Mutating an antibody Fv against a Flavobacterium DUF4178 domain-containing protein

The target, a DUF4178 domain-containing protein from Flavobacterium: MMKINPKIGIDQLVFGMKPNDVVKLYGQPNKQFEDEEQNLIYLYNDQKWRLTFYEDEAFRLGYIISSNPDLILFEKTILAQPINEIQELLNAKKWKPLEIESFDSVDNYFNESNWMIFQVEYGSIIRFELGAVFNDHSDEFEWKFRG

The starting Fv, with VH and VL each numbered sequentially: VH: QVQLQQSGADLVRPGASVKLSCTASGFGNPSLVVHWVKQRPEQGLEWIGRISLKDGSAKYAPKFQDKATLTADTSSNTAYLQLSSLTSEDTAVYYCGRSFPIESWGQGTTLTVSS VL: DIVMTQSQKLMSTSVGDRVSITCKASQIVGDGVAWYQQKPGQSPKPLIYLGDFLNTGVPDRFTGSGSGTDFTLTINNVQSDDLADYFCLQTLTTPRTFGAGTKLELK

Structure prediction before any mutation:
């Protein structure tokens, strides 16, 4: 089971980790490349992760995209589940209602405070995204990794 | 995932110019680089070029260097494709896209050039 | 410019079959190939990139293989929802270039 830790990361990943910190935990990625903004991207096939290390944040881990079926949020499996069950779970946790935006066959359900996105097709979650939270008042990311 | 909203369909006369827009909205951590792609039924997909919303730098496919001009407005998170000296060969659907490999695509803008 | 050739324009298949769609680059592109699905009236959707990496959220029945110049998109256990156009894109060098596409239809 792969735990989503809101604002912190997924499994043992913690926002703010450097590439070597991730390699120590999970080994070398199956592929890596620089995106068009010179961020470093790690691809892990087994975990079904795309990890983004922000170039302008000294290559700190800032974004995680995954379709791993073992992802759990508050002890609930999320991939392939009906989005309404996740909405009910989060409402019970007193989270604000997810913001919804639709495009083509896909709906994105968003919680801004935790930078959490559920990508939904035909009512079922097909992809999950988690971002490091940015504090507009301090003009800084809230990095959780301490080294 | 970021949603890309493109300007609506346009009908123009030969010899004119047109400016198509692509605005990022919705949720996600989008690339600051916007790609433009032309699609015609019999010629398939053609990469026009890309522009950075960070610094406005652009790269073009050689075929489009004299046809296309890419610009950006970072304050509105909008990229523009200007096409000049329009001919019937410019009739197509134009897509914008963001993120590697071009992951997020706009809905497309149909341009019709007709006398 | 690198030419990407998809030799089959149209392929007929049946639900449950295994289908392979090929793409050949005119020059070595390493693993720098992505595969897209496009349905009528919709924008392209990425399936595979860097030759064999399954884009996040795409079903495991899609696989990519190949490197260098010869690339294959394989669809296992074809579903009716897989009826679409499929095309490759080389991402190694500028200008980025697309294959002409392969239409997949049911028999």
């Amino acid at each position: 089971m792969m735990k989503i830790n809101p604002k912190i990361g997924i499994d043992q990943l913690v926002f703010g980790m450097k590439p070597n910190d991730v390699v120590k935990l999970y080994g070398q990625p199956n592929k890596q490349f620089e995106d068009e903004e010179q961020n470093l991207i790690y691809l892990y096939n087994d975990q079904k992760w795309r990890l983004t290390f922000y170039e302008d944040e000294a290559f700190r881990l800032g974004y995680i995209i995954s379709s791993n079926p073992d992802l759990i949020l508050f002890e609930k499996t999320i991939l392939a589940q009906p989005i309404n069950e996740i909405q009910e779970l989060l409402n019970a946790k007193k989270w604000k209602p997810l913001e919804i935006e639709s495009f083509d066959s896909v709906d994105n359900y968003f919680n801004e405070s935790n930078w959490m996105i559920f990508q939904v097709e035909y009512g079922s979650i097909i992809r999950f995204e988690l971002g490091a939270v940015f504090n507009d008042h301090s003009d800084e990311f809230e990095w959780k990794f301490r080294g | 995932q970021v949603q890309l909203q493109q300007s609506g369909a346009d009908l123009v006369r030969p010899g004119a110019s047109v400016k198509l827009s692509c605005t990022a909205s919705g949720f996600g951590n989008p690339s600051l680089v916007v790609h433009w792609v032309k699609q015609r039924p019999e010629q398939g997909l053609e990469w026009i070029g890309r522009i950075s919303l960070k610094d406005g730098s652009a790269k073009y496919a050689p075929k489009f260097q004299d046809k296309a001009t890419l610009t950006a407005d970072t304050s509105s998170n909008t990229a523009y494709l200007q096409l000049s000296s329009l001919t019937s060969e410019d009739t197509a659907v134009y897509y914008c896209g963001r993120s590697f490999p071009i992951e997020s695509w706009g809905q497309g803008t149909t341009l019709t050039v007709s006398s | 410019d690198i030419v990407m050739t998809q030799s089959q324009k149209l392929m007929s298949t049946s639900v449950g079959d295994r289908v392979s769609i090929t793409c050949k680059a005119s020059q070595i592109v390493g693993d720098g190939v992505a595969w897209y699905q496009q349905k009528p009236g919709q924008s392209p959707k990425p399936l595979i990139y860097l030759g064999d990496f399954l884009n996040t959220g795409v079903p495991d029945r899609f696989t990519g293989s190949g490197s260098g110049t010869d690339f294959t998109l394989t669809i296992n256990n074809v579903q009716s929802d897989d009826l679409a156009d499929y095309f490759c894109l080389q991402t190694l060098t500028t200008p980025r270039t697309f294959g002409a596409g392969t239409k997949l239809e049911l028999k």

All the structures and binding effects described here were computed, and however plausible they seem, none was measured.

Trial 1 made VH Ser52Lys and VH Phe100Pro in the starting design. Ser52 had no stable target contact, while Phe100 lay against target Phe33 and hydrogen-bonded through its backbone to target Arg50. I'd call the pair a heavy loser for predicted binding. No reliable pose emerged. Proline lacks both an aromatic ring and a backbone NH, which may have mattered, although the lysine could also have been responsible.

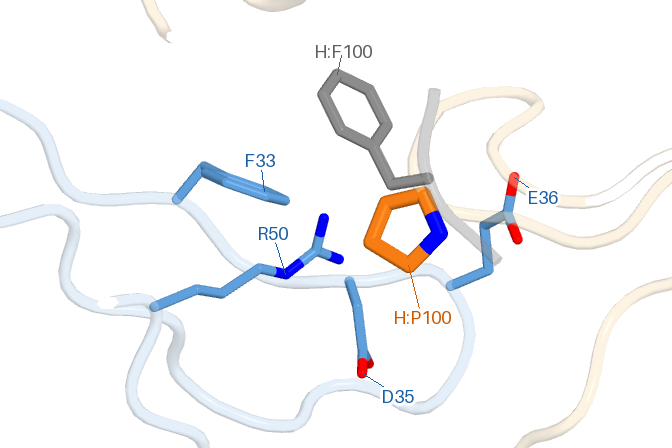
VH Phe100Pro overlaid on the earlier pose near target Phe33 and Arg50, with the old side chain gray, the new one orange and target residues blue. Only one of the repeated predictions is pictured each time, with dashes for its possible hydrogen bonds; the text goes by what most predictions agree on, which may be fewer bonds.

Trial 2 combined VH Pro30Arg, at a residue that grazed target Glu37, with VH Ser52Lys. This variant probably bound far less strongly than the start, and it could not be placed with confidence. Lys52 was common to both setbacks, which cast suspicion on it without isolating it.

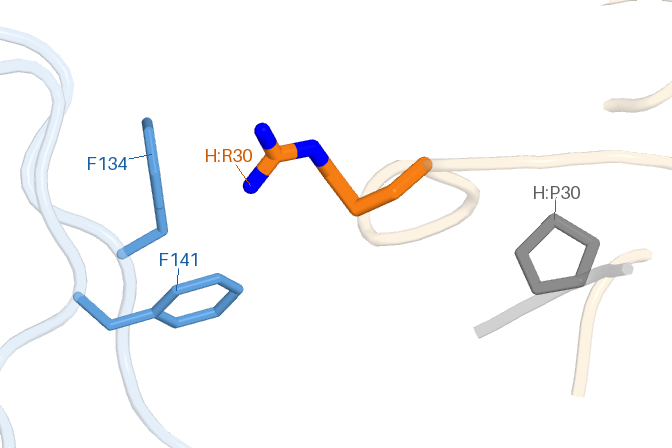
VH Pro30Arg overlaid on the earlier pose, with target Phe134 and Phe141.

Trial 3 made VH Phe27Ser and VH Val33Arg. Phe27 rested on target Glu99, Glu101, Phe110 and Ile117, and Val33 on target Glu36. On the matter of these mutations, predicted binding suffered badly, leaving no dependable pose. Serine may have been too small to replace the ring, or arginine too bulky despite the acid nearby.

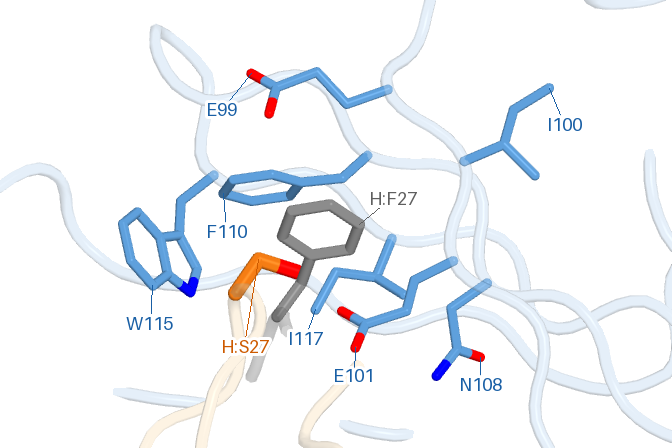
VH Phe27Ser overlaid on the earlier pose, with target Glu99, Glu101, Phe110 and Ile117.

Trial 4 paired VH Phe100Gln with VL Tyr49Glu. Both original rings touched target Phe33, and Tyr49 also met target Leu43 and hydrogen-bonded to target Arg50. Predicted affinity was severely compromised, and the model found no convincing complex. Two polar side chains were probably poor cover for this hydrophobic patch.

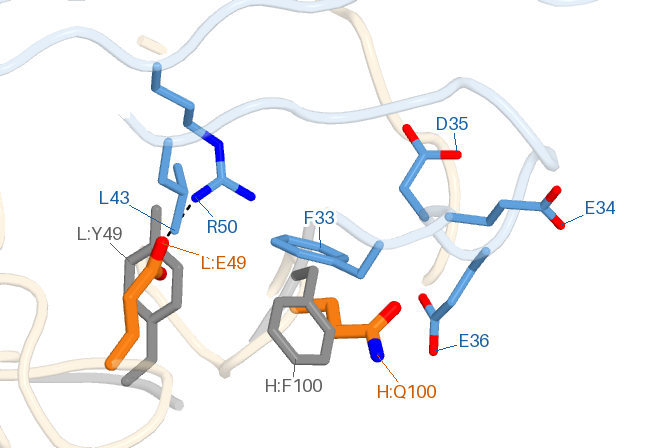
VH Phe100Gln and VL Tyr49Glu, with target Phe33, Leu43 and Arg50.

Trial 5 made VH Gly28Pro and VH Pro30Arg. Gly28 brushed target Tyr63, Trp115, Ile117 and Glu129, and Pro30 grazed target Glu37. With these mutations, predicted affinity increased greatly, and the variant became the running best. Arg30 formed a salt bridge with target Asp56 and lay against target Tyr54 and Phe141, while Pro28 lightly touched target Trp115. VL Gln42 and Ser43 picked up target Asp104, and VH Gln1 and Gly26 lost backbone hydrogen bonds. Arginine suits an acid flanked by rings, and proline may have stiffened the loop. Arg30 had also been present in trial 2, so its companion mutation evidently mattered.

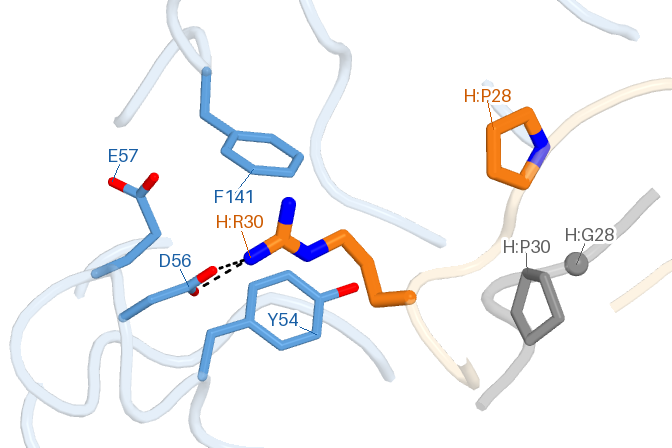
VH Pro30Arg and Gly28Pro, with the old binder overlaid on the new pose near target Tyr54, Asp56 and Phe141.

Trial 6, built on that new running best, made VH Arg50Ser and VH Glu103Phe. VH Arg50 had no lasting contact, whereas Glu103 formed a salt bridge with target Arg127. The model suggested that the pair left affinity far lower than before, and it offered no trustworthy pose. Removing the charge partner of target Arg127 was a plausible cause, though it was not tested alone.

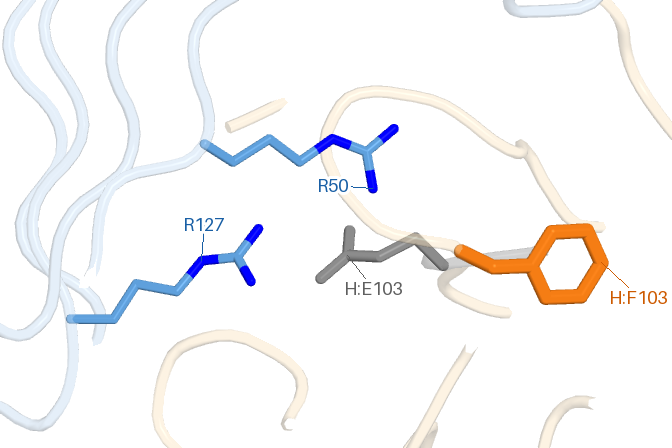
VH Glu103Phe overlaid on the earlier pose, with target Arg50 and Arg127.

Trial 7 combined VH Lys54Thr, at a position without steady contact, with VL Asp52Gly, at a salt bridge to target Lys31. I'd call this pair a major loser for modelled binding. Neither new residue engaged the target, and VL Leu50 lost its backbone hydrogen bond to target Lys31. VL Phe53 now touched that lysine, but packing was probably a poor substitute for the polar contacts.

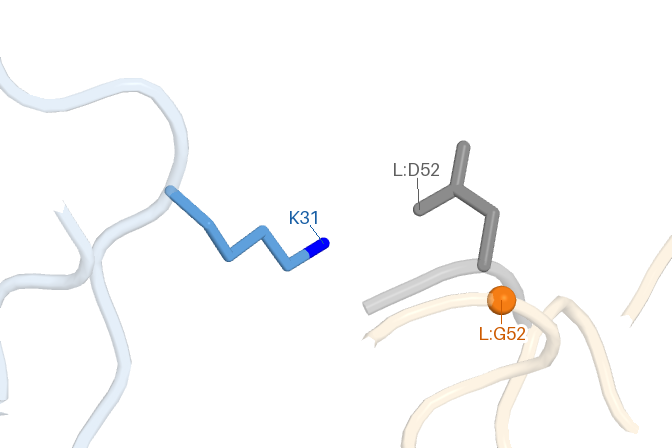
VL Asp52Gly, with target Lys31.

Trial 8 made VH Val33Tyr and VL Thr56Asn. Val33 touched target Glu36 and Glu37, while Thr56 lay against target Ile65, Ser66, Ser67 and Arg127. The variant probably bound about as strongly as the running best, which was retained. Tyr33 kept Glu36 and a backbone hydrogen bond to Glu37. Asn56 gave up some packing but hydrogen-bonded to target Ser67 and the backbone of target Lys48. Both positions seemed tolerant, although opposite effects could have cancelled.

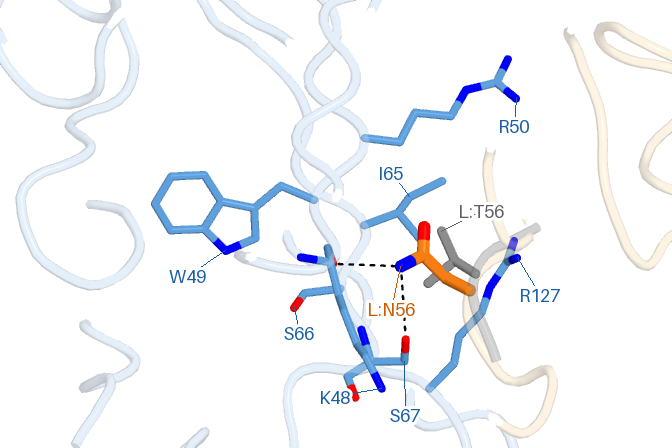
VL Thr56Asn, with target Lys48, Ile65, Ser66, Ser67 and Arg127.

Trial 9 made VL Tyr49Arg and VL Leu50Trp. Tyr49 contacted target Phe33, Leu43 and Arg50, while Leu50 lay on target Lys31 and Phe33, with a backbone hydrogen bond to the lysine. Here predicted binding suffered greatly, and no credible pose remained. Arginine would have brought a positive charge near target Arg50, and tryptophan may have crowded the patch.

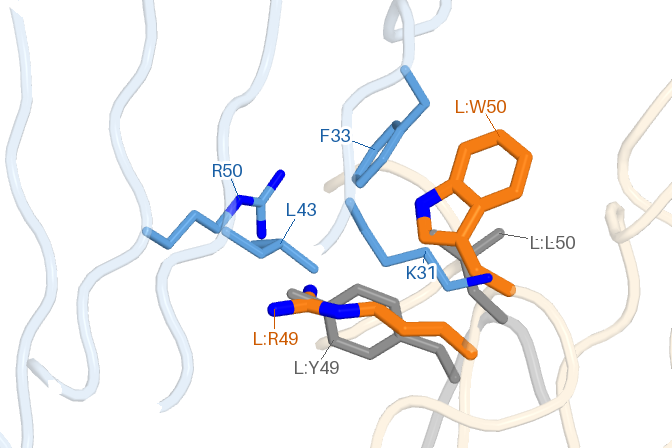
VL Leu50Trp and Tyr49Arg, with target Lys31, Phe33, Leu43 and Arg50.

Trial 10 paired VL Asp31Met with VL Leu50Pro. Both old residues held target Lys31, Asp31 by a salt bridge and Leu50 by packing and its backbone. Computed affinity was badly compromised. Met31 only skimmed the lysine, and Pro50 kept its packing but lost the hydrogen bond. The salt bridge from VH Glu103 to target Arg127 also disappeared. As in trial 7, target Lys31 appeared to need polar partners.

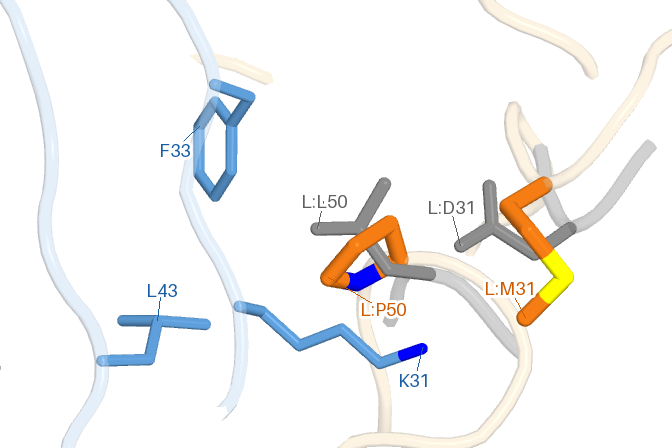
VL Leu50Pro and Asp31Met, with target Lys31, Phe33 and Leu43.

Trial 11 made VL Phe53Thr and VL Asn55Leu. Phe53 covered target Leu43 and Asn45, and Asn55 had marginal contact with target Arg127. With this pair, predicted affinity decreased sharply. Thr53 still touched Leu43 and hydrogen-bonded to target Lys31, while Leu55 made no steady contact. VL Asp31 lost its salt bridge, and VL Tyr49 lost its hold on target Leu43 and Arg50, suggesting that the disturbance spread to neighbouring residues.

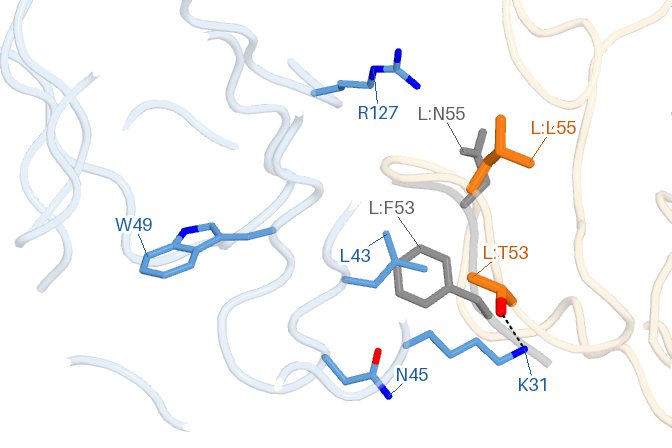
VL Phe53Thr and Asn55Leu, with target Lys31, Leu43, Asn45 and Arg127.

Trial 12 introduced VH Ser99Trp and VL Phe53Trp. Ser99 just reached target Arg50, and Phe53 sat on target Leu43 and Asn45. The model put affinity far below that of the running best and could not settle on a pose. Either tryptophan may have been too large for the available space.

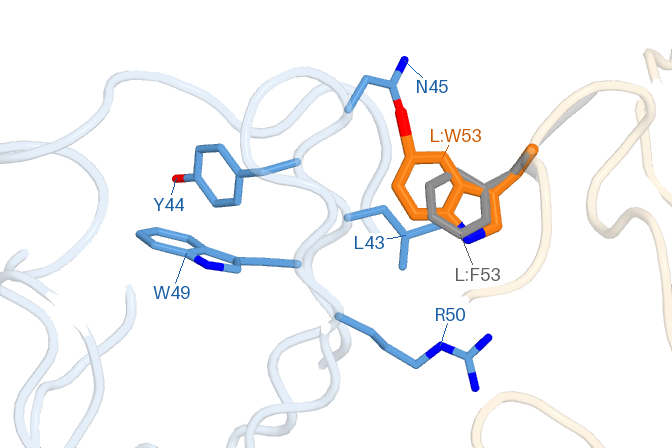
VL Phe53Trp, with target Leu43, Tyr44 and Asn45.

Trial 13 made VH Arg30Leu and VH Leu32Phe. Arg30 engaged target Tyr54, Asp56 and Phe141, and Leu32 leaned on target Glu37. I'd call these mutations a big loser for predicted binding. Leu30 made no lasting contact, and Phe32 exchanged packing for a backbone hydrogen bond to Glu37. Leucine lacks arginine's reach and charge, a likely explanation, though Phe32 may have contributed.

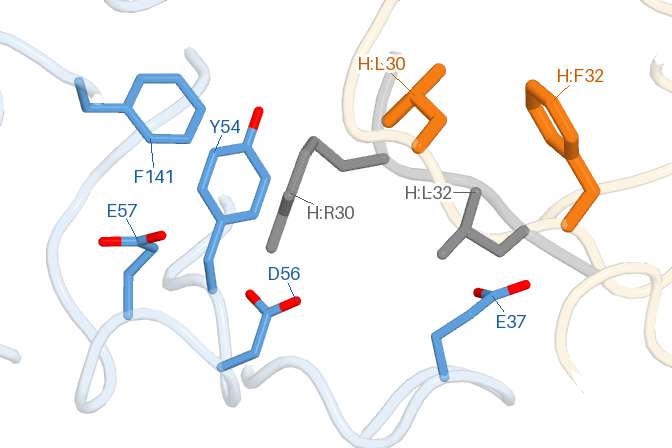
VH Arg30Leu and Leu32Phe, with target Glu37, Tyr54, Asp56 and Phe141.

Trial 14 combined VH Arg50Tyr with VL Thr56Ile. VH Arg50 had no steady partner, while Thr56 touched target Ile65, Ser66, Ser67 and Arg127. This variant probably bound far more strongly, and it became the running best. Tyr50 settled against target Glu36. Ile56 kept the threonine's contacts, including a backbone hydrogen bond to Arg127, and extended to target Lys48 and Trp49. Both mutations added packing, which likely helped, but their shares could not be separated.

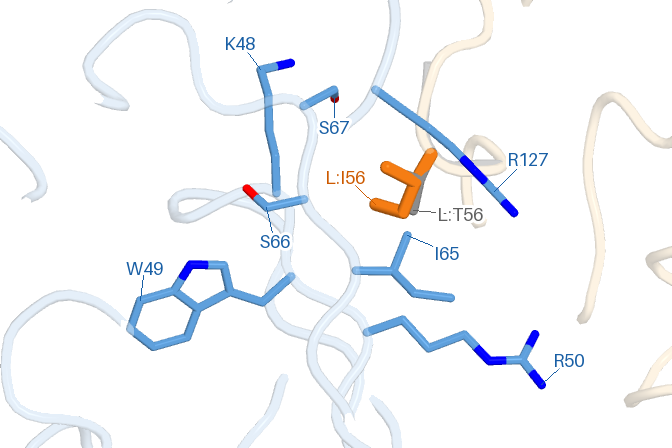
VL Thr56Ile, with target Lys48, Trp49, Ile65, Ser66, Ser67 and Arg127.

Trial 15 added VH Gly26Arg and VH Phe100Gln to that design. Gly26 had no stable contact, and Phe100 still engaged target Phe33 and Arg50. On this occasion, predicted binding suffered, though less severely than in the earlier setbacks. Arg26 formed salt bridges with target Glu99 and Glu101 and touched target Phe110. Gln100 left its old partners for target Glu36, which VH Tyr50 no longer touched. The new charge pairs apparently could not repay the lost aromatic packing.

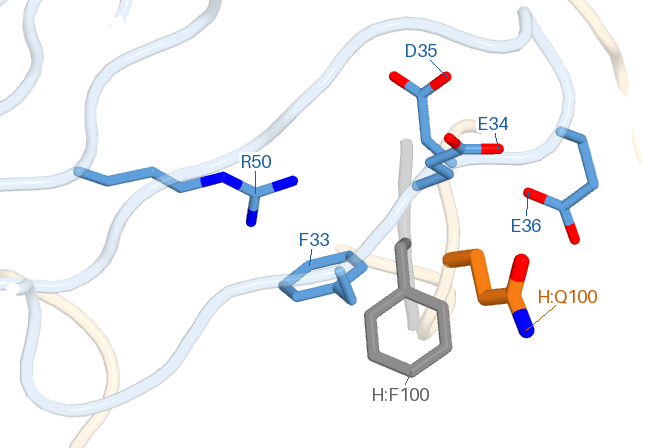
VH Phe100Gln, with target Phe33, Glu36 and Arg50.

Trial 16 made VH Val33Leu and VL Asp31Gly. Val33 contacted target Glu36 and Glu37, and Asp31 paired with target Lys31. Predicted affinity was heavily compromised. Leu33 preserved the valine's contacts, but VH His35 and Tyr50 lost their packing on Glu36, and Gly31 made no steady contact. Since position 33 had apparently tolerated tyrosine, the missing salt bridge was the likelier cause, although leucine may have displaced its neighbours.

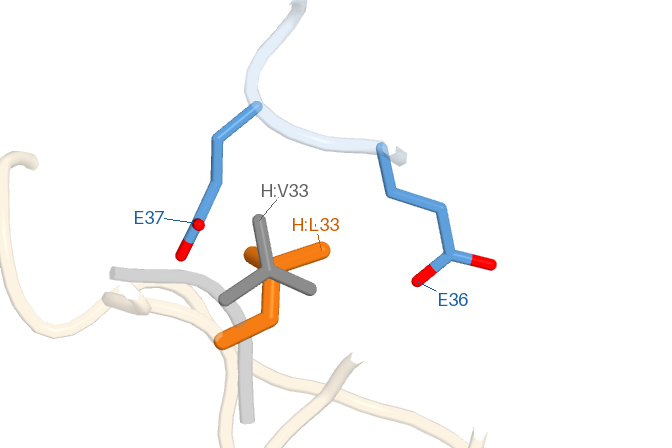
VH Val33Leu, with target Glu36 and Glu37.

The best design overall came from trial 14. It carried VH Gly28Pro, Pro30Arg and Arg50Tyr with VL Thr56Ile, and was predicted to bind far better than the start, through a confidently modelled interface.

Its sequence: VH: QVQLQQSGADLVRPGASVKLSCTASGFPNRSLVVHWVKQRPEQGLEWIGYISLKDGSAKYAPKFQDKATLTADTSSNTAYLQLSSLTSEDTAVYYCGRSFPIESWGQGTTLTVSS VL: DIVMTQSQKLMSTSVGDRVSITCKASQIVGDGVAWYQQKPGQSPKPLIYLGDFLNIGVPDRFTGSGSGTDFTLTINNVQSDDLADYFCLQTLTTPRTFGAGTKLELK

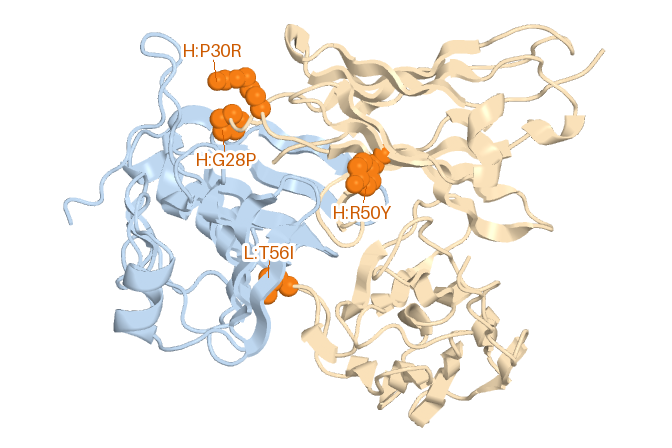
The final complex, with the target pale blue, the binder pale orange and side chains that differ from the start shown as orange spheres.

Every trial changed two residues, so the lessons for single positions remained inferences. The predictions favored aromatic or hydrophobic side chains over target Phe33 and Leu43, supplied by VH Phe100 and VL Tyr49, Leu50 and Phe53. They favored acids at VL 31 and 52 for target Lys31, and at VH 103 for target Arg127. Target Glu36 was held by VH Val33, His35 and Tyr50 with a salt bridge from VL Arg96, and a branched hydrophobic residue at VL 56 suited the surface around target Trp49 and Ile65. Proline at VH 28 with arginine at VH 30 was also favored, although the arginine's contacts did not persist as firm ones in the final model.

The changes to avoid, according to these predictions, were removing those acids, replacing the central rings with polar residues or proline, putting tryptophan or proline at VL 50, putting tryptophan at VH 99 or VL 53, and placing lysine at VH 52. Both predicted gains came from pairs that recruited a barely used position while sparing the central rings and salt bridges.